The starting design is a nanobody, a single-domain antibody fragment of 121 residues, aimed at a bacterial 4a-hydroxytetrahydrobiopterin dehydratase, an enzyme that helps recycle the pterin cofactor used by aromatic amino acid hydroxylases. Residues are numbered sequentially along each chain as shown, not by an antibody scheme.

Target sequence: MKLTTEQIDQHLATLANGWKLNGHGHLYKEFTFDNFLDPLAFANKVAPIAEEMQHHPDLTISWGKFSVEIWTHDQNGITEKDFKLANQIEAI

Starting design: QVQLQESGGGLVQAGGSLRLSCAASGTGGLRYSMGWYRQAPGKEREFVAAIGRGGAHSYADSVKGRFTISRDNAKNTVYLQMNSLKPEDTAVYYCAVRAFSLRDFYGVTYWGQGTQVTVSS

Backbone model:
Amino acid sequence: MKLTTEQIDQHLATLANGWKLNGHGHLYKEFTFDNFLDPLAFANKVAPIAEEMQHHPDLTISWGKFSVEIWTHDQNGITEKDFKLANQIEAI
Amino acid sequence: QVQLQESGGGLVQAGGSLRLSCAASGTGGLRYSMGWYRQAPGKEREFVAAIGRGGAHSYADSVKGRFTISRDNAKNTVYLQMNSLKPEDTAVYYCAVRAFSLRDFYGVTYWGQGTQVTVSS
């Protein structure tokens, strides 16, 4: 179920920790590290969570950075599943 | 019950530095991240920085390159090193802990009482 702008704002306030909508309207956060291996290891912790949920984000890994982009493709927007995945990533 | 004890605020001239500290207790059995938010008079509380258990950290765009968050896991303490301070950084800074149980994937945020940071020009 696609969320309204007001529902998204309420969920973002609760999720907090720097999550935002990017220019495409997708949930986005950039995590910073001091090397290349740690962001890669972090991505490998995200992968089984996403697979269990059958809800797969776009992940970008570079030296010192891991970024994640989450949205619901078949709704062309943001749903509760996107926020559930974001919260599970915060629990890593 | 998570409890937070903040320190390190104060008055500093523009260009100066401050280091904030926040010690957390009551976090046993929880997975949690620690972070800092700030609120200037008449404005909404805004995210500043956060750091997770494994050292992944994130920053608001307005503080990147000037502020550094770090964590001492043995002391359950988070630090915010604030360099190149500007008058716009003047705010009450709040320590925050975002904690999760094994069954609750929507975490709960615990807040400190806040510490005033004032940057004079």
């Amino acid at each position: 179920m696609k969320l309204t702008t007001e529902q998204i704002d309420q969920h973002l306030a609760t999720l907090a920790n720097g999550w935002k909508l990017n220019g495409h309207g997708h949930l986005y956060k950039e995590f910073t590290f001091d090397n290349f291996l740690d962001p890669l290891a972090f991505a490998n912790k995200v992968a089984p969570i996403a697979e269990e949920m059958q809800h797969h984000p776009d992940l970008t890994i570079s030296w010192g950075k891991f970024s994640v982009e989450i949205w619901t493709h078949d709704q062309n927007g943001i749903t509760e599943k996107d926020f559930k995945l974001a919260n599970q990533i915060e629990a890593i | 019950q998570v409890q937070l004890q903040e320190s390190g605020g104060g008055l500093v001239q523009a260009g100066g530095s401050l280091r904030l500290s926040c010690a957390a207790s009551g976090t046993g059995g929880l997975r949690y991240s620690m972070g800092w938010y700030r609120q200037a008079p008449g404005k909404e509380r805004e995210f500043v920085a956060a750091i997770g258990r494994g050292g992944a950290h994130s920053y608001a765009d307005s503080v990147k390159g000037r502020f550094t968050i770090s964590r001492d896991n043995a002391k359950n303490t988070v630090y915010l090193q604030m360099n190149s301070l500007k008058p716009e950084d003047t705010a009450v800074y709040y320590c925050a802990v975002r904690a999760f149980s094994l069954r609750d994937f929507y975490g709960v945020t615990y807040w400190g009482q806040g510490t005033q940071v004032t940057v004079s020009s």

All three binding loops of the nanobody meet the target, and so does part of its framework. In the first loop (CDR1), S33 hydrogen-bonds to the target's N17. In the second (CDR2), H57 pairs with the target strand at T32, backbone to backbone, A56 sits against F33, and S58 hydrogen-bonds to K29. The long third loop (CDR3) covers target helices: R98 reaches the backbone of T14 and L15 as well as N87, F100 lies against E90 and A91, and Y106 against K84 and N87. From the framework, Y37 and F47 border the N17 loop, and K64 forms a salt bridge with E30.

The structures here, and every effect on binding, were computed; nothing was measured. Each trial below starts from the current lead, which at first is this design.

### Trial 1: S58I

Position 58 is in CDR2, facing a target strand. The substitution swapped a small polar serine, hydrogen-bonded to the target's K29, for a greasy, branched isoleucine. The variant was inferior by the score, so serine stayed. The model gave no trustworthy placement for I58. A likely reason is that isoleucine has no polar group to offer K29 and is bulkier than serine.

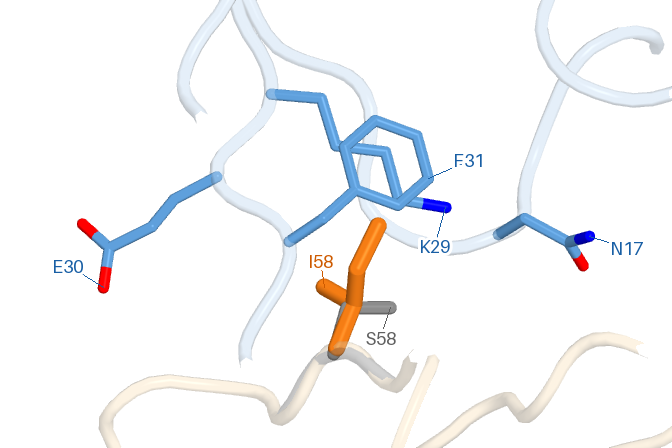
S58I laid onto the earlier design's pose, with the old side chain in gray, the new one in orange, and target residues N17, K29, E30 and F31 in blue. The close-ups each come from a single predicted structure, whose polar contacts are dashed; a bond that most other predictions lack is treated as absent in the text.

### Trial 2: F100Y

F100 is in CDR3, where its ring lay against E90 and A91 on a target helix. Tyrosine keeps the ring and adds a hydroxyl. Predicted binding was weaker, and F100 was kept. The position of Y100 could not be modelled with confidence, so no new contact can be named. The extra polar group may be unwelcome where a plain hydrophobic ring had been sitting.

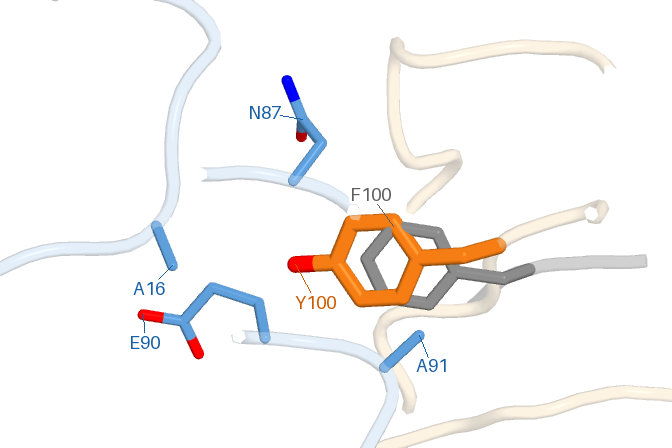
Close-up of F100Y with target residues A16, N87, E90 and A91.

### Trial 3: T109Q

T109, late in CDR3, made only slight contact with the target's T14. The substitution put a longer, still polar glutamine there. By the score the variant was inferior to the current lead, which did not change. Q109 had no reliable modelled position, and the old contact was too slight to explain the result. The added length may simply have been hard to fit.

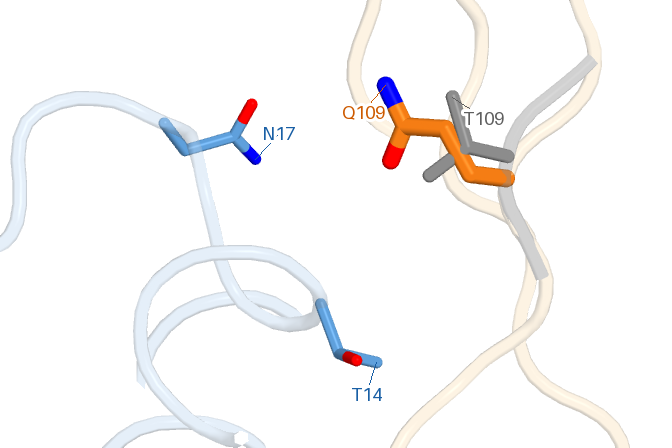
Close-up of T109Q with target residues T14 and N17.

### Trial 4: S58D and G107R

Two substitutions came together. S58D replaced the serine that hydrogen-bonds to K29 with a negatively charged residue, which on charge alone might seem a good partner for a lysine. G107R put a long, positively charged side chain in CDR3, where glycine had no steady contact with the target. The pair gave weaker predicted binding and was dropped. Neither new side chain was placed with confidence, and the trial can't say which one did the harm. It does show that opposite charge near K29 was not enough to rescue the pair.

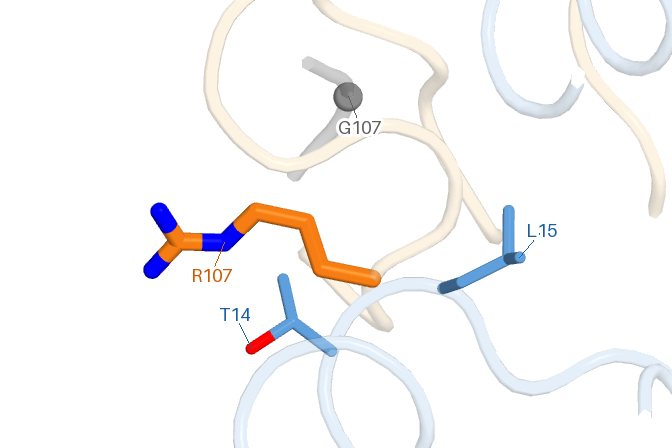
G107R laid onto the earlier design's pose, with target residues T14 and L15.

### Trial 5: G55M and S58N

Both substitutions were in CDR2. G55, which only grazed the target's T32, became a long, hydrophobic methionine. S58, the hydrogen-bonding partner of K29, became asparagine, which is larger but still polar. Together they were inferior by the score, and the lead kept both original residues. The model was unsure where either new side chain went. Both are larger than what they replaced, so crowding is a possible cause, but the blame can't be divided between them.

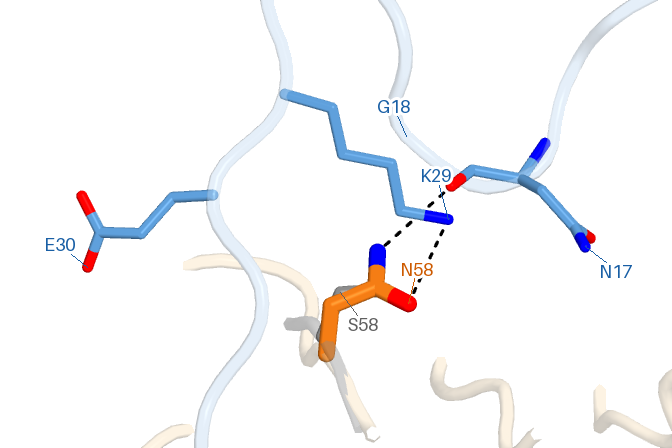
Close-up of S58N with target residues N17, G18, K29 and E30.

### Trial 6: G107P

This trial returned to G107 in CDR3, which had no steady contact with the target. Proline is nonpolar and makes the backbone stiffer. The variant was superior by the score and became the current lead, so P107 was carried forward. P107 now rested against T14, and its neighbor F105 gained contact with N87. In exchange, R98 lost its contact with the L15 side chain and its hydrogen bond to N87. The likely gain is a small nonpolar surface facing T14, perhaps helped by a less flexible loop.

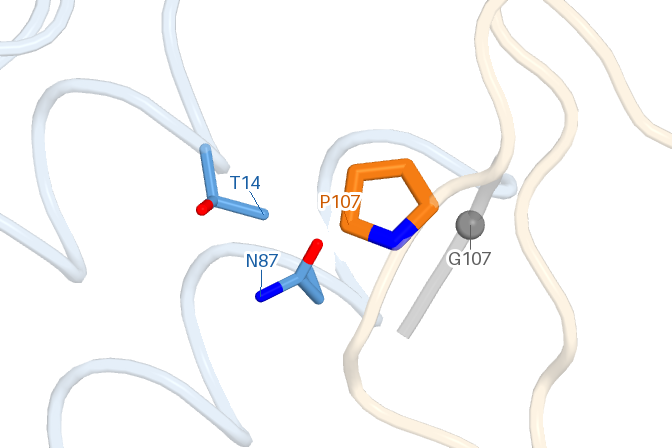
Close-up of G107P with target residues T14 and N87.

### Trial 7: A50Q

A50 sits at the base of CDR2, lightly touching the target's N17. Glutamine is much longer and polar. Predicted binding was far weaker, and A50 stayed. Q50 had no dependable modelled position. The size of the loss suggests there is little room here for a longer side chain, even one that could in principle hydrogen-bond with N17.

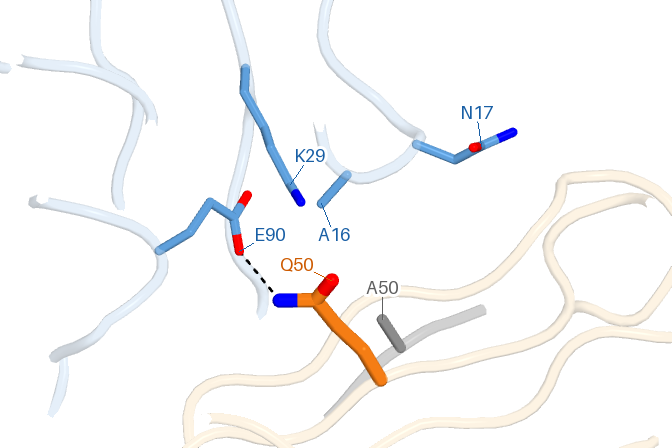
Close-up of A50Q with target residues A16, N17, K29 and E90.

### Trial 8: H57T

H57 was one of the busiest residues in CDR2. Its backbone paired with that of T32 and also hydrogen-bonded to the T32 side chain, while its own side chain bonded to the T32 backbone and lay against T32 and F33. Threonine is shorter and has no ring. The variant fell far below the lead by the score, and histidine was retained. T57 could not be placed confidently. Threonine is probably too short to replace the reach and surface of histidine.

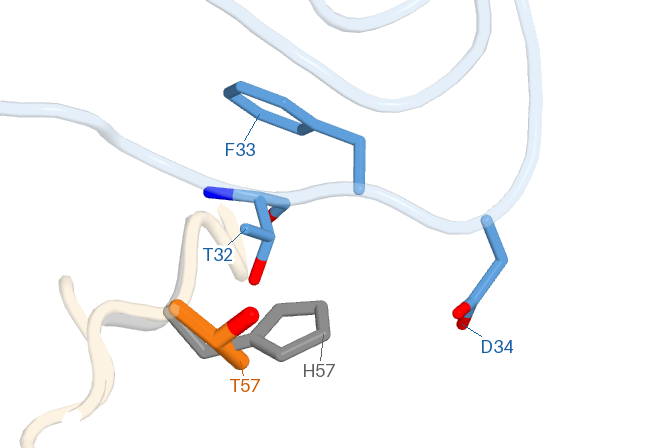
H57T laid onto the earlier design's pose, with target residues T32, F33 and D34.

### Trial 9: Y106S

Y106, in CDR3, had only light contact with T14 and N87 in the current lead. Serine removes the whole aromatic ring. The score came out about level, which was no reason to change the lead, so Y106 stayed. S106 made no steady contact with the target, while nearby F105 moved its contact from K84 to Q88. The tyrosine ring was probably contributing little here, which fits its light contacts.

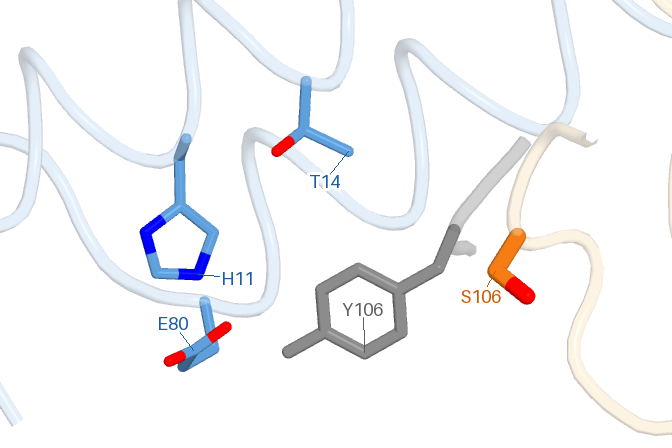
Close-up of Y106S with target residues H11, T14 and E80.

### Trial 10: A56G and H57S

Two neighbors in CDR2 were trimmed at once. A56 had its small methyl group against three target phenylalanines, F31, F33 and F42, and H57 held T32 and F33 as described in trial 8. Glycine and serine offer less to both spots. Predicted binding was far weaker, and neither substitution was kept. The model settled on no clear position for either residue. Lost nonpolar surface and lost reach are both plausible causes, but the pair can't separate them.

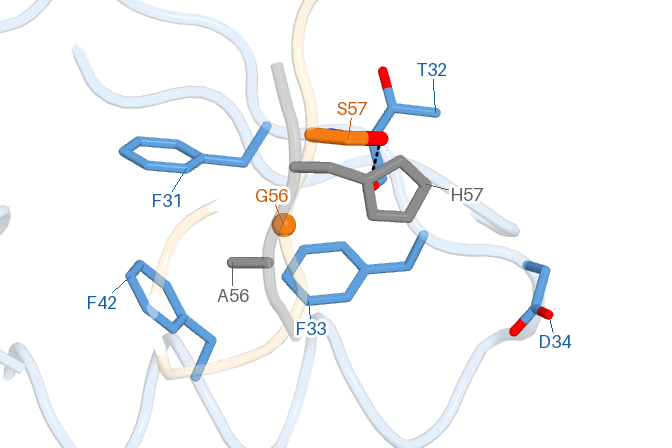
Close-up of A56G and H57S with target residues F31, T32, F33, D34 and F42.

### Trial 11: F100S

In the current lead, F100 lay against N87 and E90 on the target helix. Serine is small and polar, with no ring. The result was far inferior by the score, and the phenylalanine remained. S100 had no reliable placement. The likely loss is the broad hydrophobic surface of the ring, which serine can't supply.

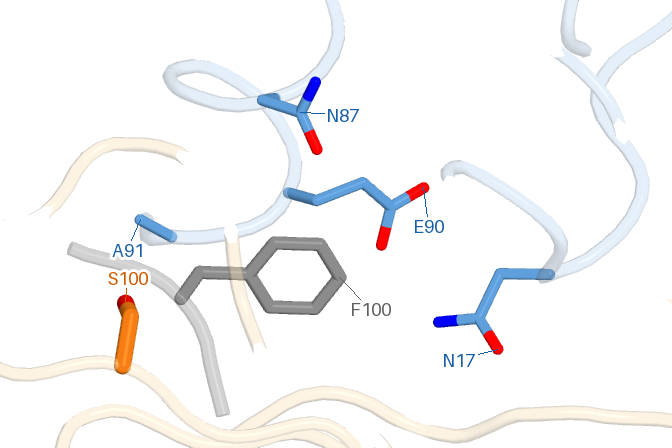
Close-up of F100S with target residues N17, N87, E90 and A91.

### Trial 12: P107D

This substitution replaced the proline gained in trial 6, which touched T14, with a negatively charged aspartate. Predicted binding dropped by a large margin, so P107 stayed in the lead. D107 was not positioned with any certainty. A charged group probably makes a poor substitute for proline's nonpolar contact with T14.

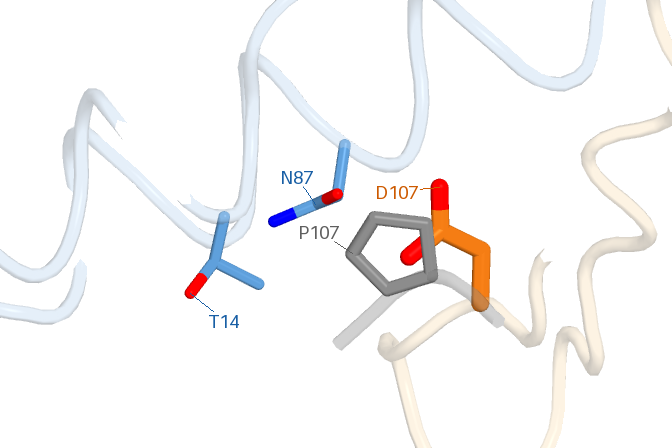
Close-up of P107D with target residues T14 and N87.

### Trial 13: F100K

F100 still lay against N87 and E90. Lysine is long and positively charged, so it might have been expected to find a partner in the negatively charged E90. The variant was inferior by the score, and F100 held its place. No confident position emerged for K100, so there is no sign that it paired with E90. As with tyrosine and serine, a polar group seems to suit this spot less well than a purely hydrophobic ring.

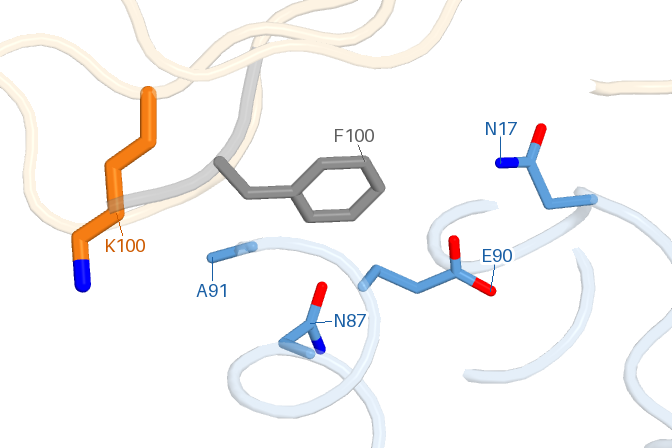
F100K laid onto the earlier design's pose, with target residues N17, N87, E90 and A91.

### Trial 14: S33T

S33, in CDR1, hydrogen-bonded to the target's N17. Threonine keeps the hydroxyl and adds one methyl group. Predicted binding was far stronger, and T33 joined P107 in the new current lead. T33 kept the hydrogen bond to N17, and elsewhere R53 gained one to the backbone of I92. The extra methyl may help fill the space beside N17, but the contacts don't fully account for so large a gain.

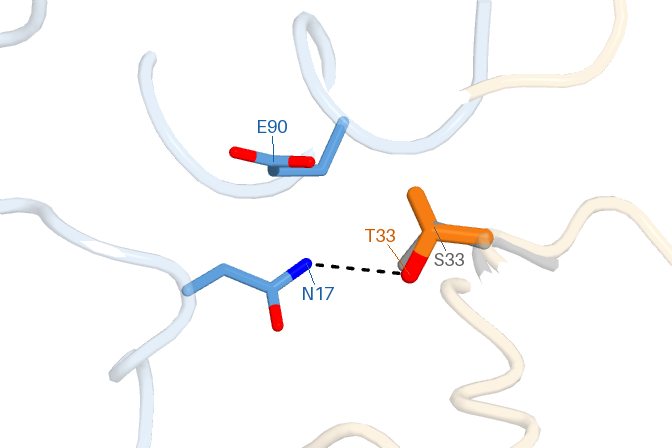
Close-up of S33T with target residues N17 and E90.

### Trial 15: S58N

Asparagine at position 58 was now tried alone, again replacing the serine that hydrogen-bonds to K29. It was far inferior by the score, and S58 stayed. N58 had no trustworthy modelled position. Because asparagine can also hydrogen-bond, polarity alone doesn't explain the loss; its larger size is the likelier problem.

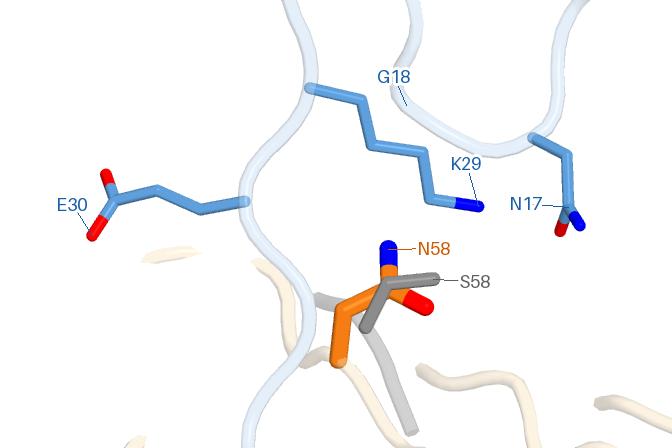
Close-up of S58N with target residues N17, G18, K29 and E30.

### Trial 16: Y106T

Y106 still made only light contact with T14 and N87. Threonine, like serine, removes the ring but leaves a small polar side chain. This time predicted binding was weaker, and tyrosine was kept. T106 had no steady contact with the target. F105 now touched Q88 and A91, but R98 lost its hydrogen bond to N17, F100 its contact with N87, and L102 its backbone hydrogen bond to Q88. These losses around the loop may matter more than the slight contacts of Y106 itself.

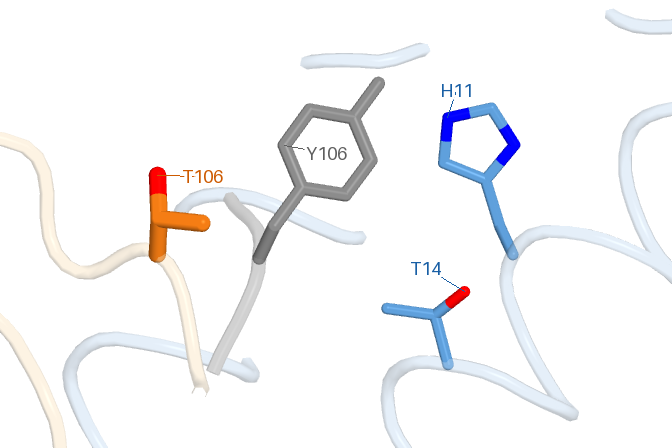
Close-up of Y106T with target residues H11 and T14.

### Trial 17: H57Y and R98M

H57 kept its network with T32 and F33. R98, in CDR3, hydrogen-bonded through its side chain to the backbone of T14 and L15, and to N17. The substitutions brought in tyrosine, a larger ring with a hydroxyl, and methionine, which is uncharged and nonpolar. Together they were far inferior by the score, and both were dropped. Y57 was well placed, keeping the backbone pairing with T32, touching T32, F33 and D34, and hydrogen-bonding to D34. M98 merely rested against N17, and T33, Y37 and S58 each lost a side-chain hydrogen bond to the target. Methionine can't replace arginine's hydrogen bonds, a likely part of the loss, though tyrosine's share is unknown.

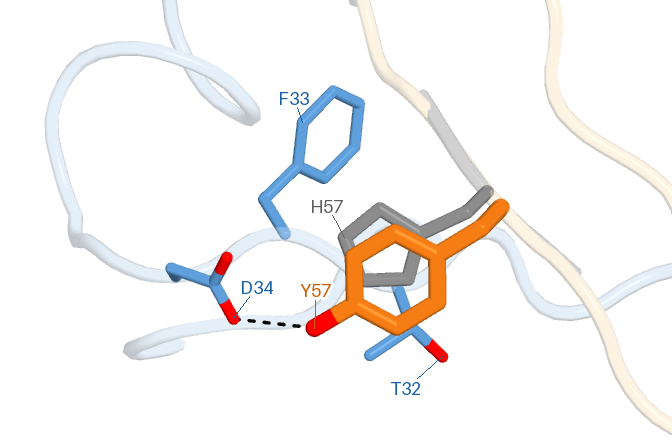
Close-up of H57Y with target residues T32, F33 and D34.

### Trial 18: H57R and F105L

H57 still gripped T32 and lay against F33, while F105, in CDR3, rested against E80 and K84. Arginine brings a long, positively charged side chain to position 57; leucine keeps position 105 hydrophobic but gives up the ring. Predicted binding was far stronger, and both substitutions entered the lead. R57 kept the backbone pairing with T32 and formed a salt bridge with D34. L105 touched E80, F83 and K84. One hydrogen bond, from R31 to the backbone of A91, was lost. The new charge pairing with D34 is a plausible contributor, but the two changes were never tested apart.

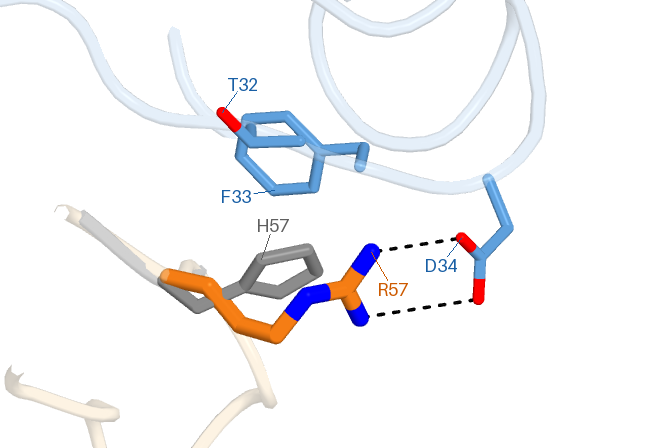
Close-up of H57R with target residues T32, F33 and D34.

### The final design

The overall best is the design from trial 18, which carries S33T, H57R, F105L and G107P. It ranked far better than the start, and its interface was modelled with confidence.

Final design: QVQLQESGGGLVQAGGSLRLSCAASGTGGLRYTMGWYRQAPGKEREFVAAIGRGGARSYADSVKGRFTISRDNAKNTVYLQMNSLKPEDTAVYYCAVRAFSLRDLYPVTYWGQGTQVTVSS

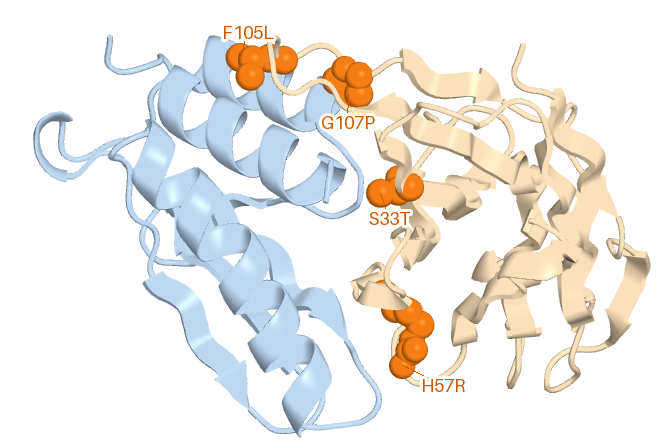
The whole final complex, with the target in pale blue, the binder in pale orange, and the side chains that differ from the start as orange spheres.

### What this target wants from a binder

Along the target strand, the predictions favor a binder segment that pairs with the T32 backbone. At position 57, an arginine that can reach D34 looks best, although it was tested only alongside F105L. Threonine did badly there alone, and serine and tyrosine did badly in pairs. Next to it, a small nonpolar alanine at 56 suits the pocket of F31, F33 and F42; glycine was tried only together with a change at 57. Position 58 wants a compact serine for K29, since isoleucine and asparagine each failed to help on their own.

Around N17, the predictions favor threonine at 33 and a small residue at 50, where glutamine was costly. Y37 and R98 also hydrogen-bond to N17 in the final model, and R98 holds the backbone of T14 and L15. Keeping that arginine seems prudent, though its only replacement came with a second change.

Against the target helices, position 100 wants phenylalanine: tyrosine, serine and lysine were all predicted to be worse. Position 107 favors proline against T14, and aspartate there was harmful. Leucine at 105 suits the patch of E80, F83 and K84, with the same caveat about its partner at 57. Y106 tolerated serine but not threonine, so it is a weak guide.

What to avoid, then, is extra bulk at 50 and 58, polar or charged groups at 100, and the assumption that a matching charge is enough. Arginine at 57 did find a partner in D34, but lysine at 100, close to E90, brought no predicted benefit.